# Side-chain replacements in a nanobody against Vibrio phosphoserine phosphatase

The target was phosphoserine phosphatase from Vibrio: MNVIFDFDNTLLPEESTVEVLKIALSHKKGGDKTMRYLAEIAPRAFAGRATWQEKLIMLRTAMFVTRQTIDQYVASRVDALDPILKETFRSLTDKGVKLHVISGGYTEWIAPLLDAWEIQYDQLTANRFIWLGNRVLSIRPSPLLSSKGKVQVIEQWKSQHKTTGKFIIVGDGSADQDTLRYHASDAFVSAEYFQNNQLPSMERMRRASTPAEVGQHIDHFLTQLSPAA

The starting nanobody, numbered sequentially along its chain, was: QVQLQESGGGLVQAGGSLRLSCAASGSGFSIVAMGWYRQAPGKQRELVAHSISGGITEYADSVKGRFTISRDNAKNTVYLQMNSLKPEDTAVYYCNALVRDSSLLYSSYWGQGTQVTVSS

Co-folded model of the target and the binder:
């Protein structure tokens, strides 16, 4: 049995890329205006509908990110994981469940945060930057830059024989729900406790209005989908 | 391995001052950030202040203007000067250090905690 966690608004009570960019732009004139403009562009980019000019703006903004930006972000979130979610990871590990993290955020802070929180996991797949010294030069191409990327990543894990059996996904967004809709995952726990995107109900979907309900709904699906020999 | 030793806690009257210190010992890592967290009984642990390499400091709103964090990089020691203490500041204060090794792997270490009690 496999459980996949989204990161933003699932484990961490914010959109991490937004908060990192706020730090990167905090000393720049017009930073707030740039952040509002990015908020208009990002949904179209995620849906594959950004113009070349909009993609260039996103890239140029990412180039303000430095290793010190990352250090500052990670340092300020070393204790951000809800203890109930931390206990859920420990409990699932004790049951022999394989734990994975999949995110449209960036490995540069997600991996350090998972390590600082002392989270054990089998797979982490997230976006990455391309670096020139201490500064971001570019963004590494990845399926996770698009709304369909999580489906593609899970299918890649299966085709590479890295994982076997059934998958339960935990997340707050339509990209997480799409993994169930397109049969990459077998059950969905909608994380509604940091933000609620009011996702439509579907078969094999349960809603967690508190962090404690995440473990309860996972346990329900572990029983419903077991054994997955 | 990094070990953290806190000192300077104790009992003080409201309006008083205390200075906490935390010394990091160990080798093989670069210290990215050091800071202070506190946990009152029945509450979640919260950030108080931290010092990030490059001279950046951050404070919780509840302590801003009353507490000052400073760092001696040569000794890998962080200090928290706590002035105008209130009974609400009563908590166990924990030192935290975020380190990065040569492989860019981060690790977080916590001290054992030091009790601060502010009497009315």
């Amino acid at each position: 049995m496999n459980v996949i966690f989204d990161f933003d608004n699932t484990l961490l009570p914010e959109e991490s890329t937004v908060e990192v960019l706020k730090i990167a732009l905090s000393h720049k004139k017009g930073g707030d205006k740039t952040m509002r403009y990015l908020a208009e562009i990002a949904p179209r980019a995620f849906a594959g509908r950004a113009t070349w000019q909009e993609k260039l703006i996103m890239l140029r903004t990412a180039m303000f990110v430095t290793r010190q930006t990352i250090d500052q972000y990670v340092a300020s979130r070393v204790d951000a994981l809800d203890p109930i979610l931390k206990e859920t990871f420990r409990s699932l590990t004790d049951k022999g469940v394989k734990l994975h993290v999949i995110s449209g955020g960036y490995t540069e802070w997600i991996a350090p945060l998972l390590d600082a929180w002392e989270i054990q996991y089998d797979q982490l797949t997230a976006n990455r930057f391309i670096w020139l010294g201490n500064r971001v030069l570019s963004i590494r191409p990845s399926p996770l830059l698009s709304s369909k990327g999580k489906v593609q990543v899970i299918e890649q894990w299966k085709s590479q024989h890295k994982t076997t059996g059934k998958f339960i996904i935990v997340g707050d967004g339509s990209a997480d729900q799409d993994t169930l809709r397109y049969h990459a995952s077998d059950a969905f726990v909608s994380a509604e406790y940091f933000q609620n995107n009011q996702l439509p109900s579907m078969e094999r979907m349960r809603r967690a209005s508190t962090p404690a309900e995440v473990g309860q709904h996972i346990d329900h699906f572990l029983t419903q989908l077991s054994p997955a020999a | 391995q990094v070990q953290l030793q806190e000192s300077g806690g104790g009992l003080v009257q409201a309006g008083g001052s205390l200075r906490l210190s935390c010394a990091a010992s160990g080798s093989g890592f670069s210290i990215v950030a050091m800071g202070w967290y506190r946990q009152a009984p029945g509450k979640q642990r919260e950030l108080v202040a931290h010092s990030i390499s490059g001279g950046i400091t951050e404070y919780a709103d509840s302590v801003k203007g009353r507490f000052t964090i400073s760092r001696d990089n040569a000794k890998n020691t962080v200090y928290l000067q706590m002035n105008s203490l209130k009974p609400e500041d009563t908590a166990v204060y924990y030192c935290n250090a975020l380190v990065r090794d040569s492989s860019l792997l981060y690790s977080s270490y916590w001290g054992q905690g030091t009790q601060v009690t502010v009497s009315s």

All structures and binding effects were computed, not measured.

## E58V

With E58V, the binder was predicted to hold the target far less firmly. Glu58, in CDR2, had only grazed the target's Gln72 and Ser76, yet the valine variant could not be placed reliably on the target. Such light contacts did not explain so large a loss.

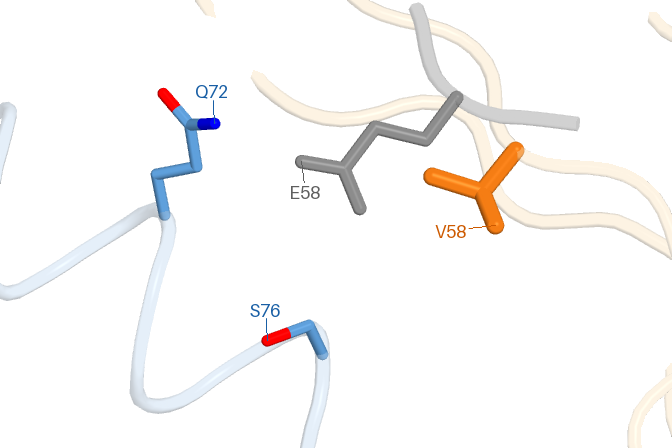
E58V beside target Gln72 and Ser76, with the old side chain gray, the new one orange and target residues blue. Dashes in these pictures mark polar contacts in a single prediction; only those that persist from model to model count as bonds in the text.

## V32Y and I52Q

In the V32Y and I52Q variant, predicted binding diminished sharply. Val32 in CDR1 had rested against target Asp71, and Ile52 in CDR2 against target Gln72 and Ala75. No dependable binding arrangement remained. Either added bulk or added polarity could have spoiled the fit against this helix.

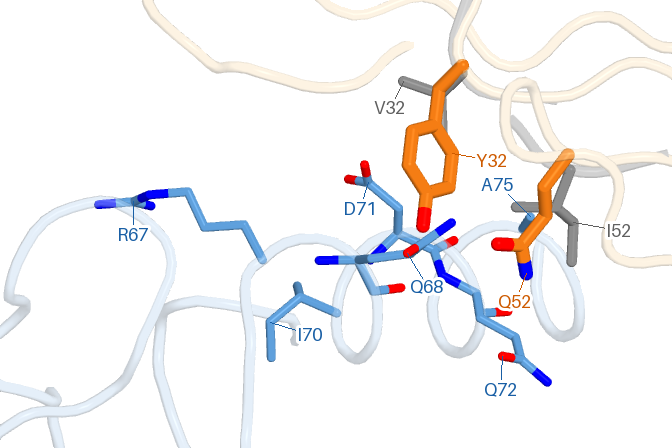
V32Y and I52Q overlaid on the earlier pose, near target Asp71, Gln72 and Ala75.

## S108P

S108P made the binder's modelled binding much worse. Ser108 in CDR3 had lain against target Ala116, and with proline the docking became uncertain. Proline restricts the backbone and lacks an amide hydrogen, so it may have distorted the loop.

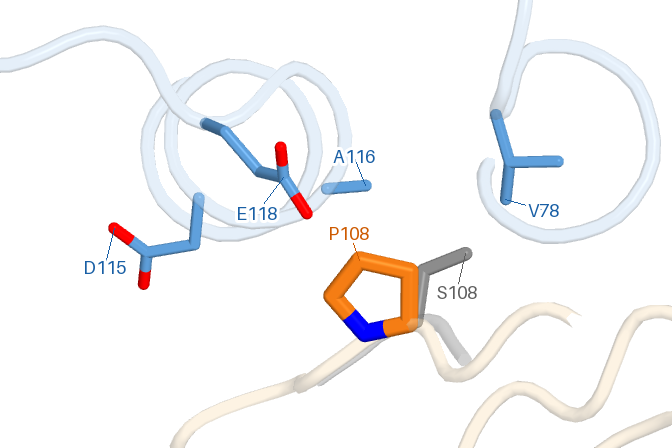
S108P with target Val78, Asp115, Ala116 and Glu118.

## Y106R

When Y106R was introduced into the running best, predicted binding was greatly weakened. Tyr106 in CDR3 had hydrogen-bonded to target Asp71 while leaning on target Val74 and Pro112. Arginine could in principle pair with the aspartate, but it lacks the aromatic ring, and this variant found no convincing placement.

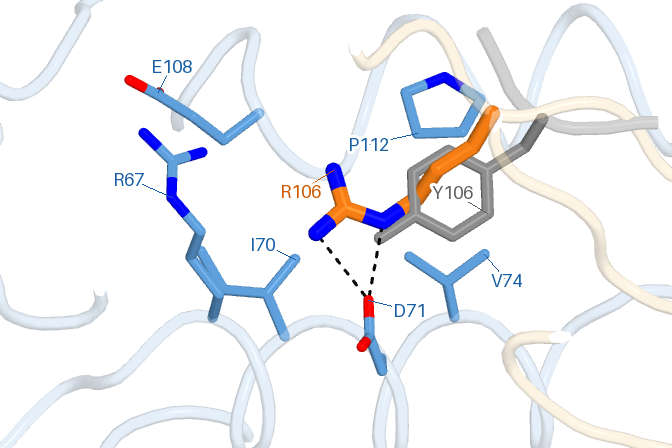
Y106R among target residues including Asp71, Val74 and Pro112.

## V32H

With V32H, the binder was expected to grip the target much less firmly. Valine's contact with target Asp71 gave way to an ill-defined complex, suggesting that a ring was too large here.

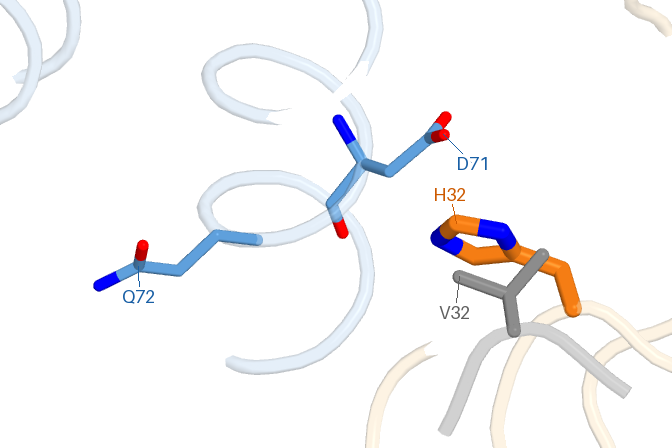
V32H beside target Asp71 and Gln72.

## H50V

The H50V variant showed greatly diminished binding in the prediction. His50 in CDR2 had covered target Ala75 and Ser76. The shorter valine perhaps could not reach them, although the modelled complex was too uncertain to tell.

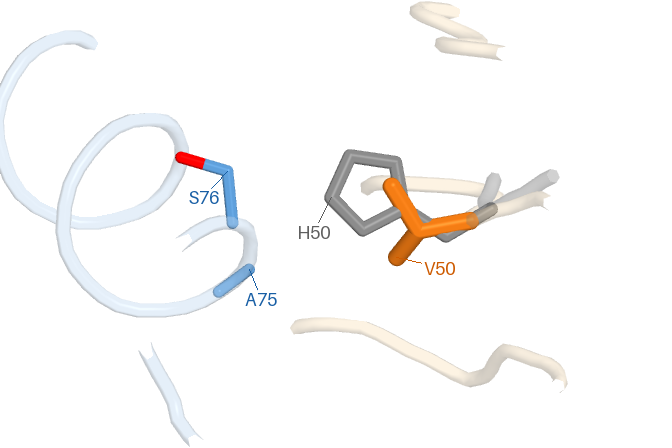
H50V beside target Ala75 and Ser76.

## R100Y

R100Y was predicted to make the nanobody bind far worse. Arg100 in CDR3 had formed a salt bridge with target Asp71, which neutral tyrosine cannot do. Losing that charge pair may be why no clear binding mode emerged.

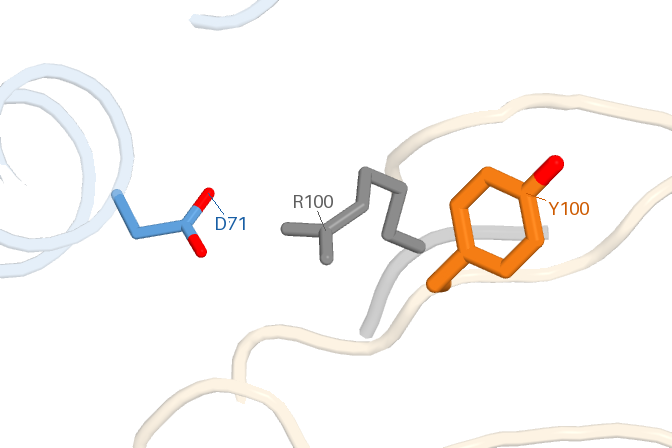
R100Y overlaid on the earlier pose, with target Asp71.

## D101R

When D101R was introduced into the running best, still the starting design, predicted binding improved. Neither aspartate nor arginine at this CDR3 position touched the target consistently, but the binder's Leu104 now settled against target Thr107 and Glu108. The benefit was probably indirect, through a shift in the loop. This variant became the running best.

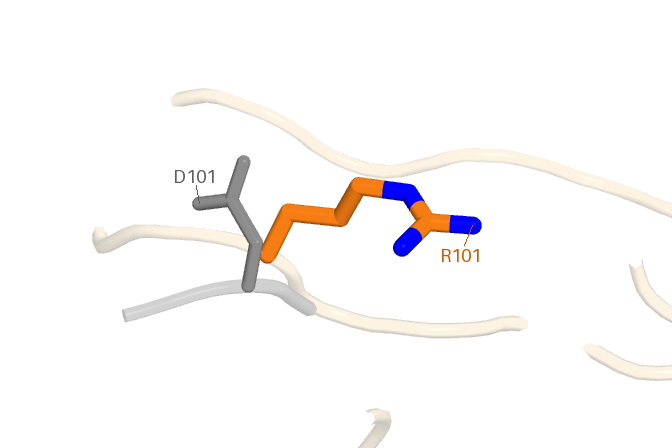
D101R, with no target residue near enough to be drawn.

## V32Y

With V32Y added to the D101R design, the binder held the target far less firmly in the model. Val32 had still abutted target Asp71, whereas the tyrosine variant had no trustworthy orientation. Tyrosine was therefore harmful without I52Q, presumably through crowding, as with histidine.

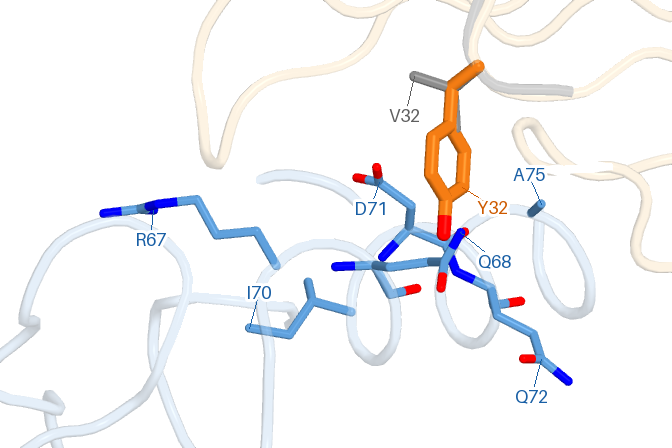
V32Y overlaid on the earlier pose, near target Gln68, Asp71 and Gln72.

## R100I and L105V

For the R100I and L105V variant, computed binding fell steeply. The binder's Arg100 had paired with target Asp71, and its Leu105 had touched target Asp115; afterwards the interface was unresolved. Loss of the salt bridge would agree with R100Y, but the shorter side chain at 105 may also have contributed.

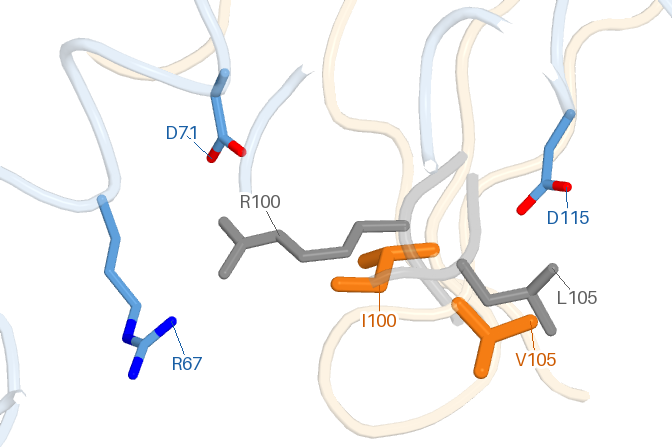
R100I and L105V with target Arg67, Asp71 and Asp115.

## Y106R on the D101R background

Y106R again made predicted binding far worse. Tyrosine's hydrogen bond to target Asp71 and its fit against Val74 and Pro112 had no reliable counterpart in the variant. The binder's Arg101 evidently did not compensate.

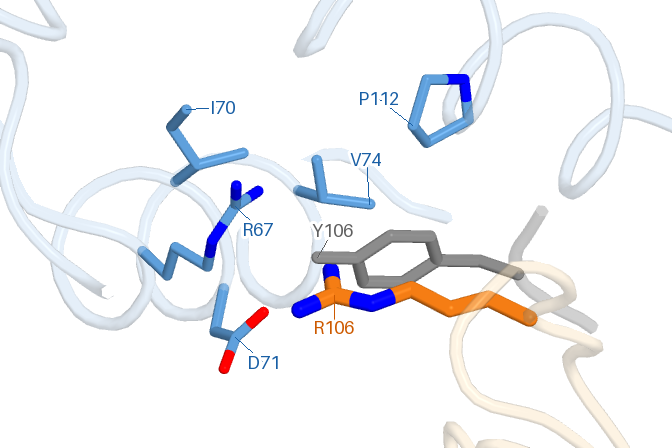
Y106R overlaid on the earlier pose, near target Asp71, Val74 and Pro112.

## V32N and Y106T

When V32N and Y106T entered the running best, modelled binding was weakened. The binder's Asn32, close to valine in size, kept the contact with target Asp71. Its Thr106 still met target Pro112 but lost Val74 and the hydrogen bond to Asp71.

Elsewhere, the binder's Tyr37 left target Asp79 to hydrogen-bond with the Ala75 backbone, and its Glu58 met target Gln72. Its Ile52 and Ile56 lost target Ala75 and Gln72, respectively, while its Arg100 approached the like-charged target Arg67. The missing tyrosine was a plausible cause, though neither replacement was tested alone.

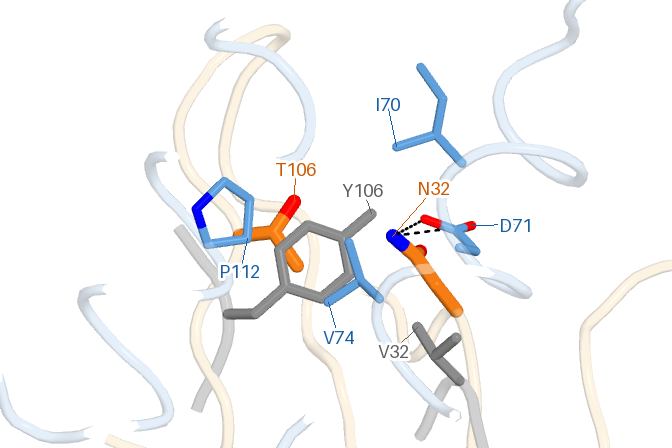
V32N and Y106T with target Ile70, Asp71, Val74 and Pro112.

## S53T and S103E

With S53T and S103E, the binder was predicted to hold the target more firmly. Thr53 in CDR2 kept serine's backbone hydrogen bond to target Gln68. In CDR3, Ser103 had merely brushed target Arg67 and Glu108, whereas Glu103 lay along Arg67 and formed salt bridges with it and target Arg128. This charge pairing seemed the likelier source of the gain, although it was not isolated. Both replacements were carried forward.

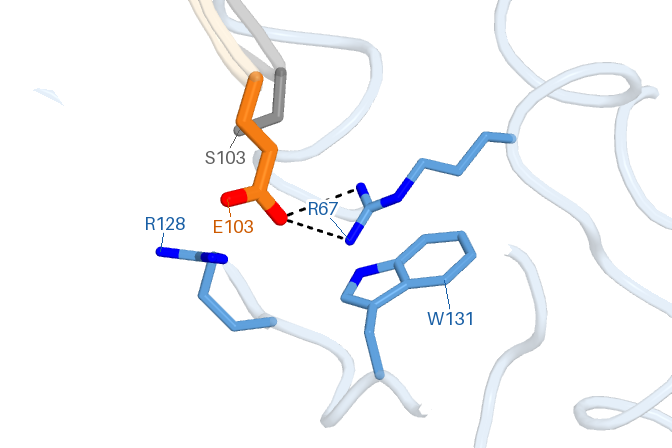
S103E with target Arg67, Arg128 and Trp131.

## L104V and Y106R

In the L104V and Y106R variant, predicted binding diminished. The binder's shorter Val104 retained target Thr107 but lost Glu108. Its Arg106 formed a salt bridge with target Asp71 and kept Pro112, but lost Val74. Meanwhile its Arg100 lost its own bridge to Asp71, as though the arginines were competing.

The binder's Ser107 gained a hydrogen bond to target Asp115 and its Trp110 reached target Val78, but its Ile52 and Ile56 again parted from target Ala75 and Gln72.

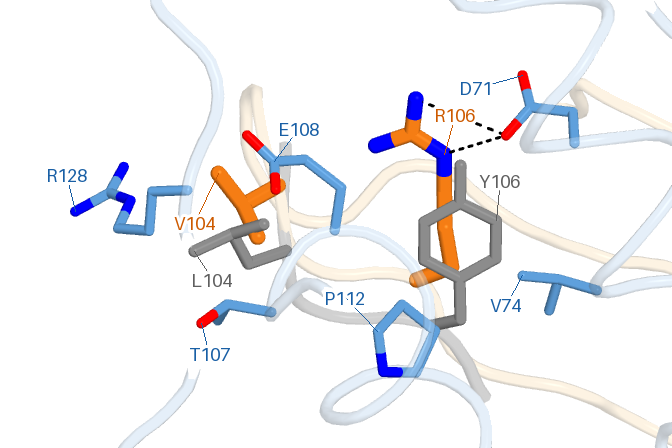
L104V and Y106R near target Asp71, Val74, Thr107, Glu108 and Pro112.

## S108Q

S108Q was predicted to make the nanobody bind far better. Serine had sat against target Ala116, while glutamine only skimmed it and Val78, so the local contacts did not explain the gain.

The binder may have reseated itself. Its Tyr37 gained a hydrogen bond to target Asp79 while leaving Val78, and its Ile52 and Glu58 closed onto target Ser76. Its Arg45 lost a salt bridge with target Asp79, and its Thr53 lost the backbone hydrogen bond to target Gln68. The replacement was kept.

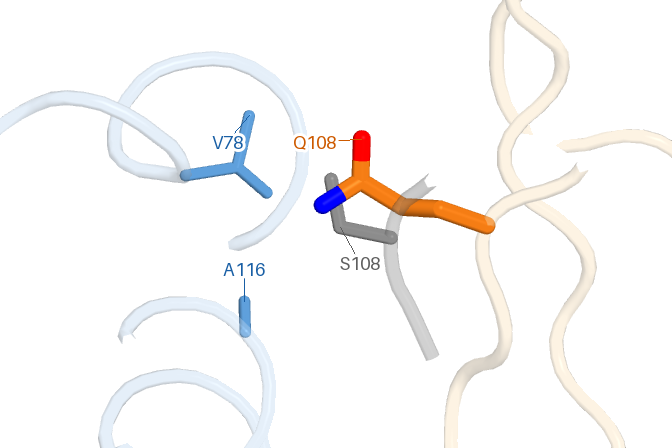
S108Q beside target Val78 and Ala116.

## The design with S53T, D101R, S103E and S108Q

The best design overall had a confidently modelled interface and was predicted to bind far better than the start: QVQLQESGGGLVQAGGSLRLSCAASGSGFSIVAMGWYRQAPGKQRELVAHSITGGITEYADSVKGRFTISRDNAKNTVYLQMNSLKPEDTAVYYCNALVRRSELLYSQYWGQGTQVTVSS

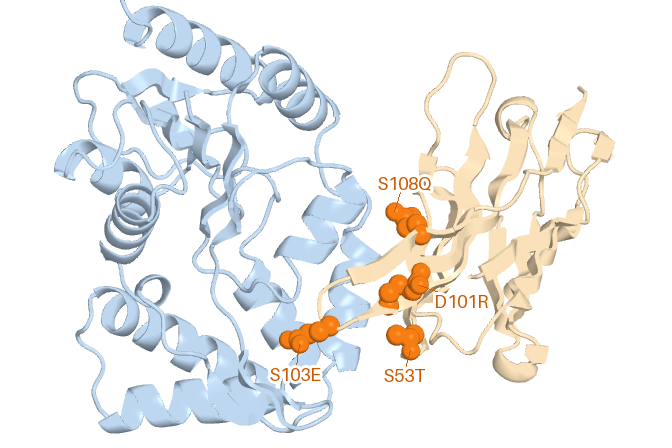
The whole final complex, with the target pale blue, the binder pale orange and the side chains changed by S53T, D101R, S103E and S108Q as orange spheres.

## What the predictions favored

The modelled interface centered on target Asp71. Around it, the predictions favored a binder with compact Val32, positive Arg100, and Tyr106, which combined a hydrogen bond with contact to target Val74 and Pro112. The binder's aliphatic Ile52, Ile56 and Leu98 covered the stretch from target Gln72 to Val78, with its Glu58 at target Ser76 and framework Tyr37 at target Asp79.

In CDR3, they favored an acidic residue at 103 facing target Arg67 and Arg128, introduced alongside Thr53, and leucine at 104 against target Thr107 and Glu108. Arginine at 101 and glutamine at 108 appeared to help indirectly.

They disfavored rings at binder position 32, valine at 50 or 58, loss of the charge at 100, proline at 108, and giving up Tyr106, even for an arginine able to pair with target Asp71.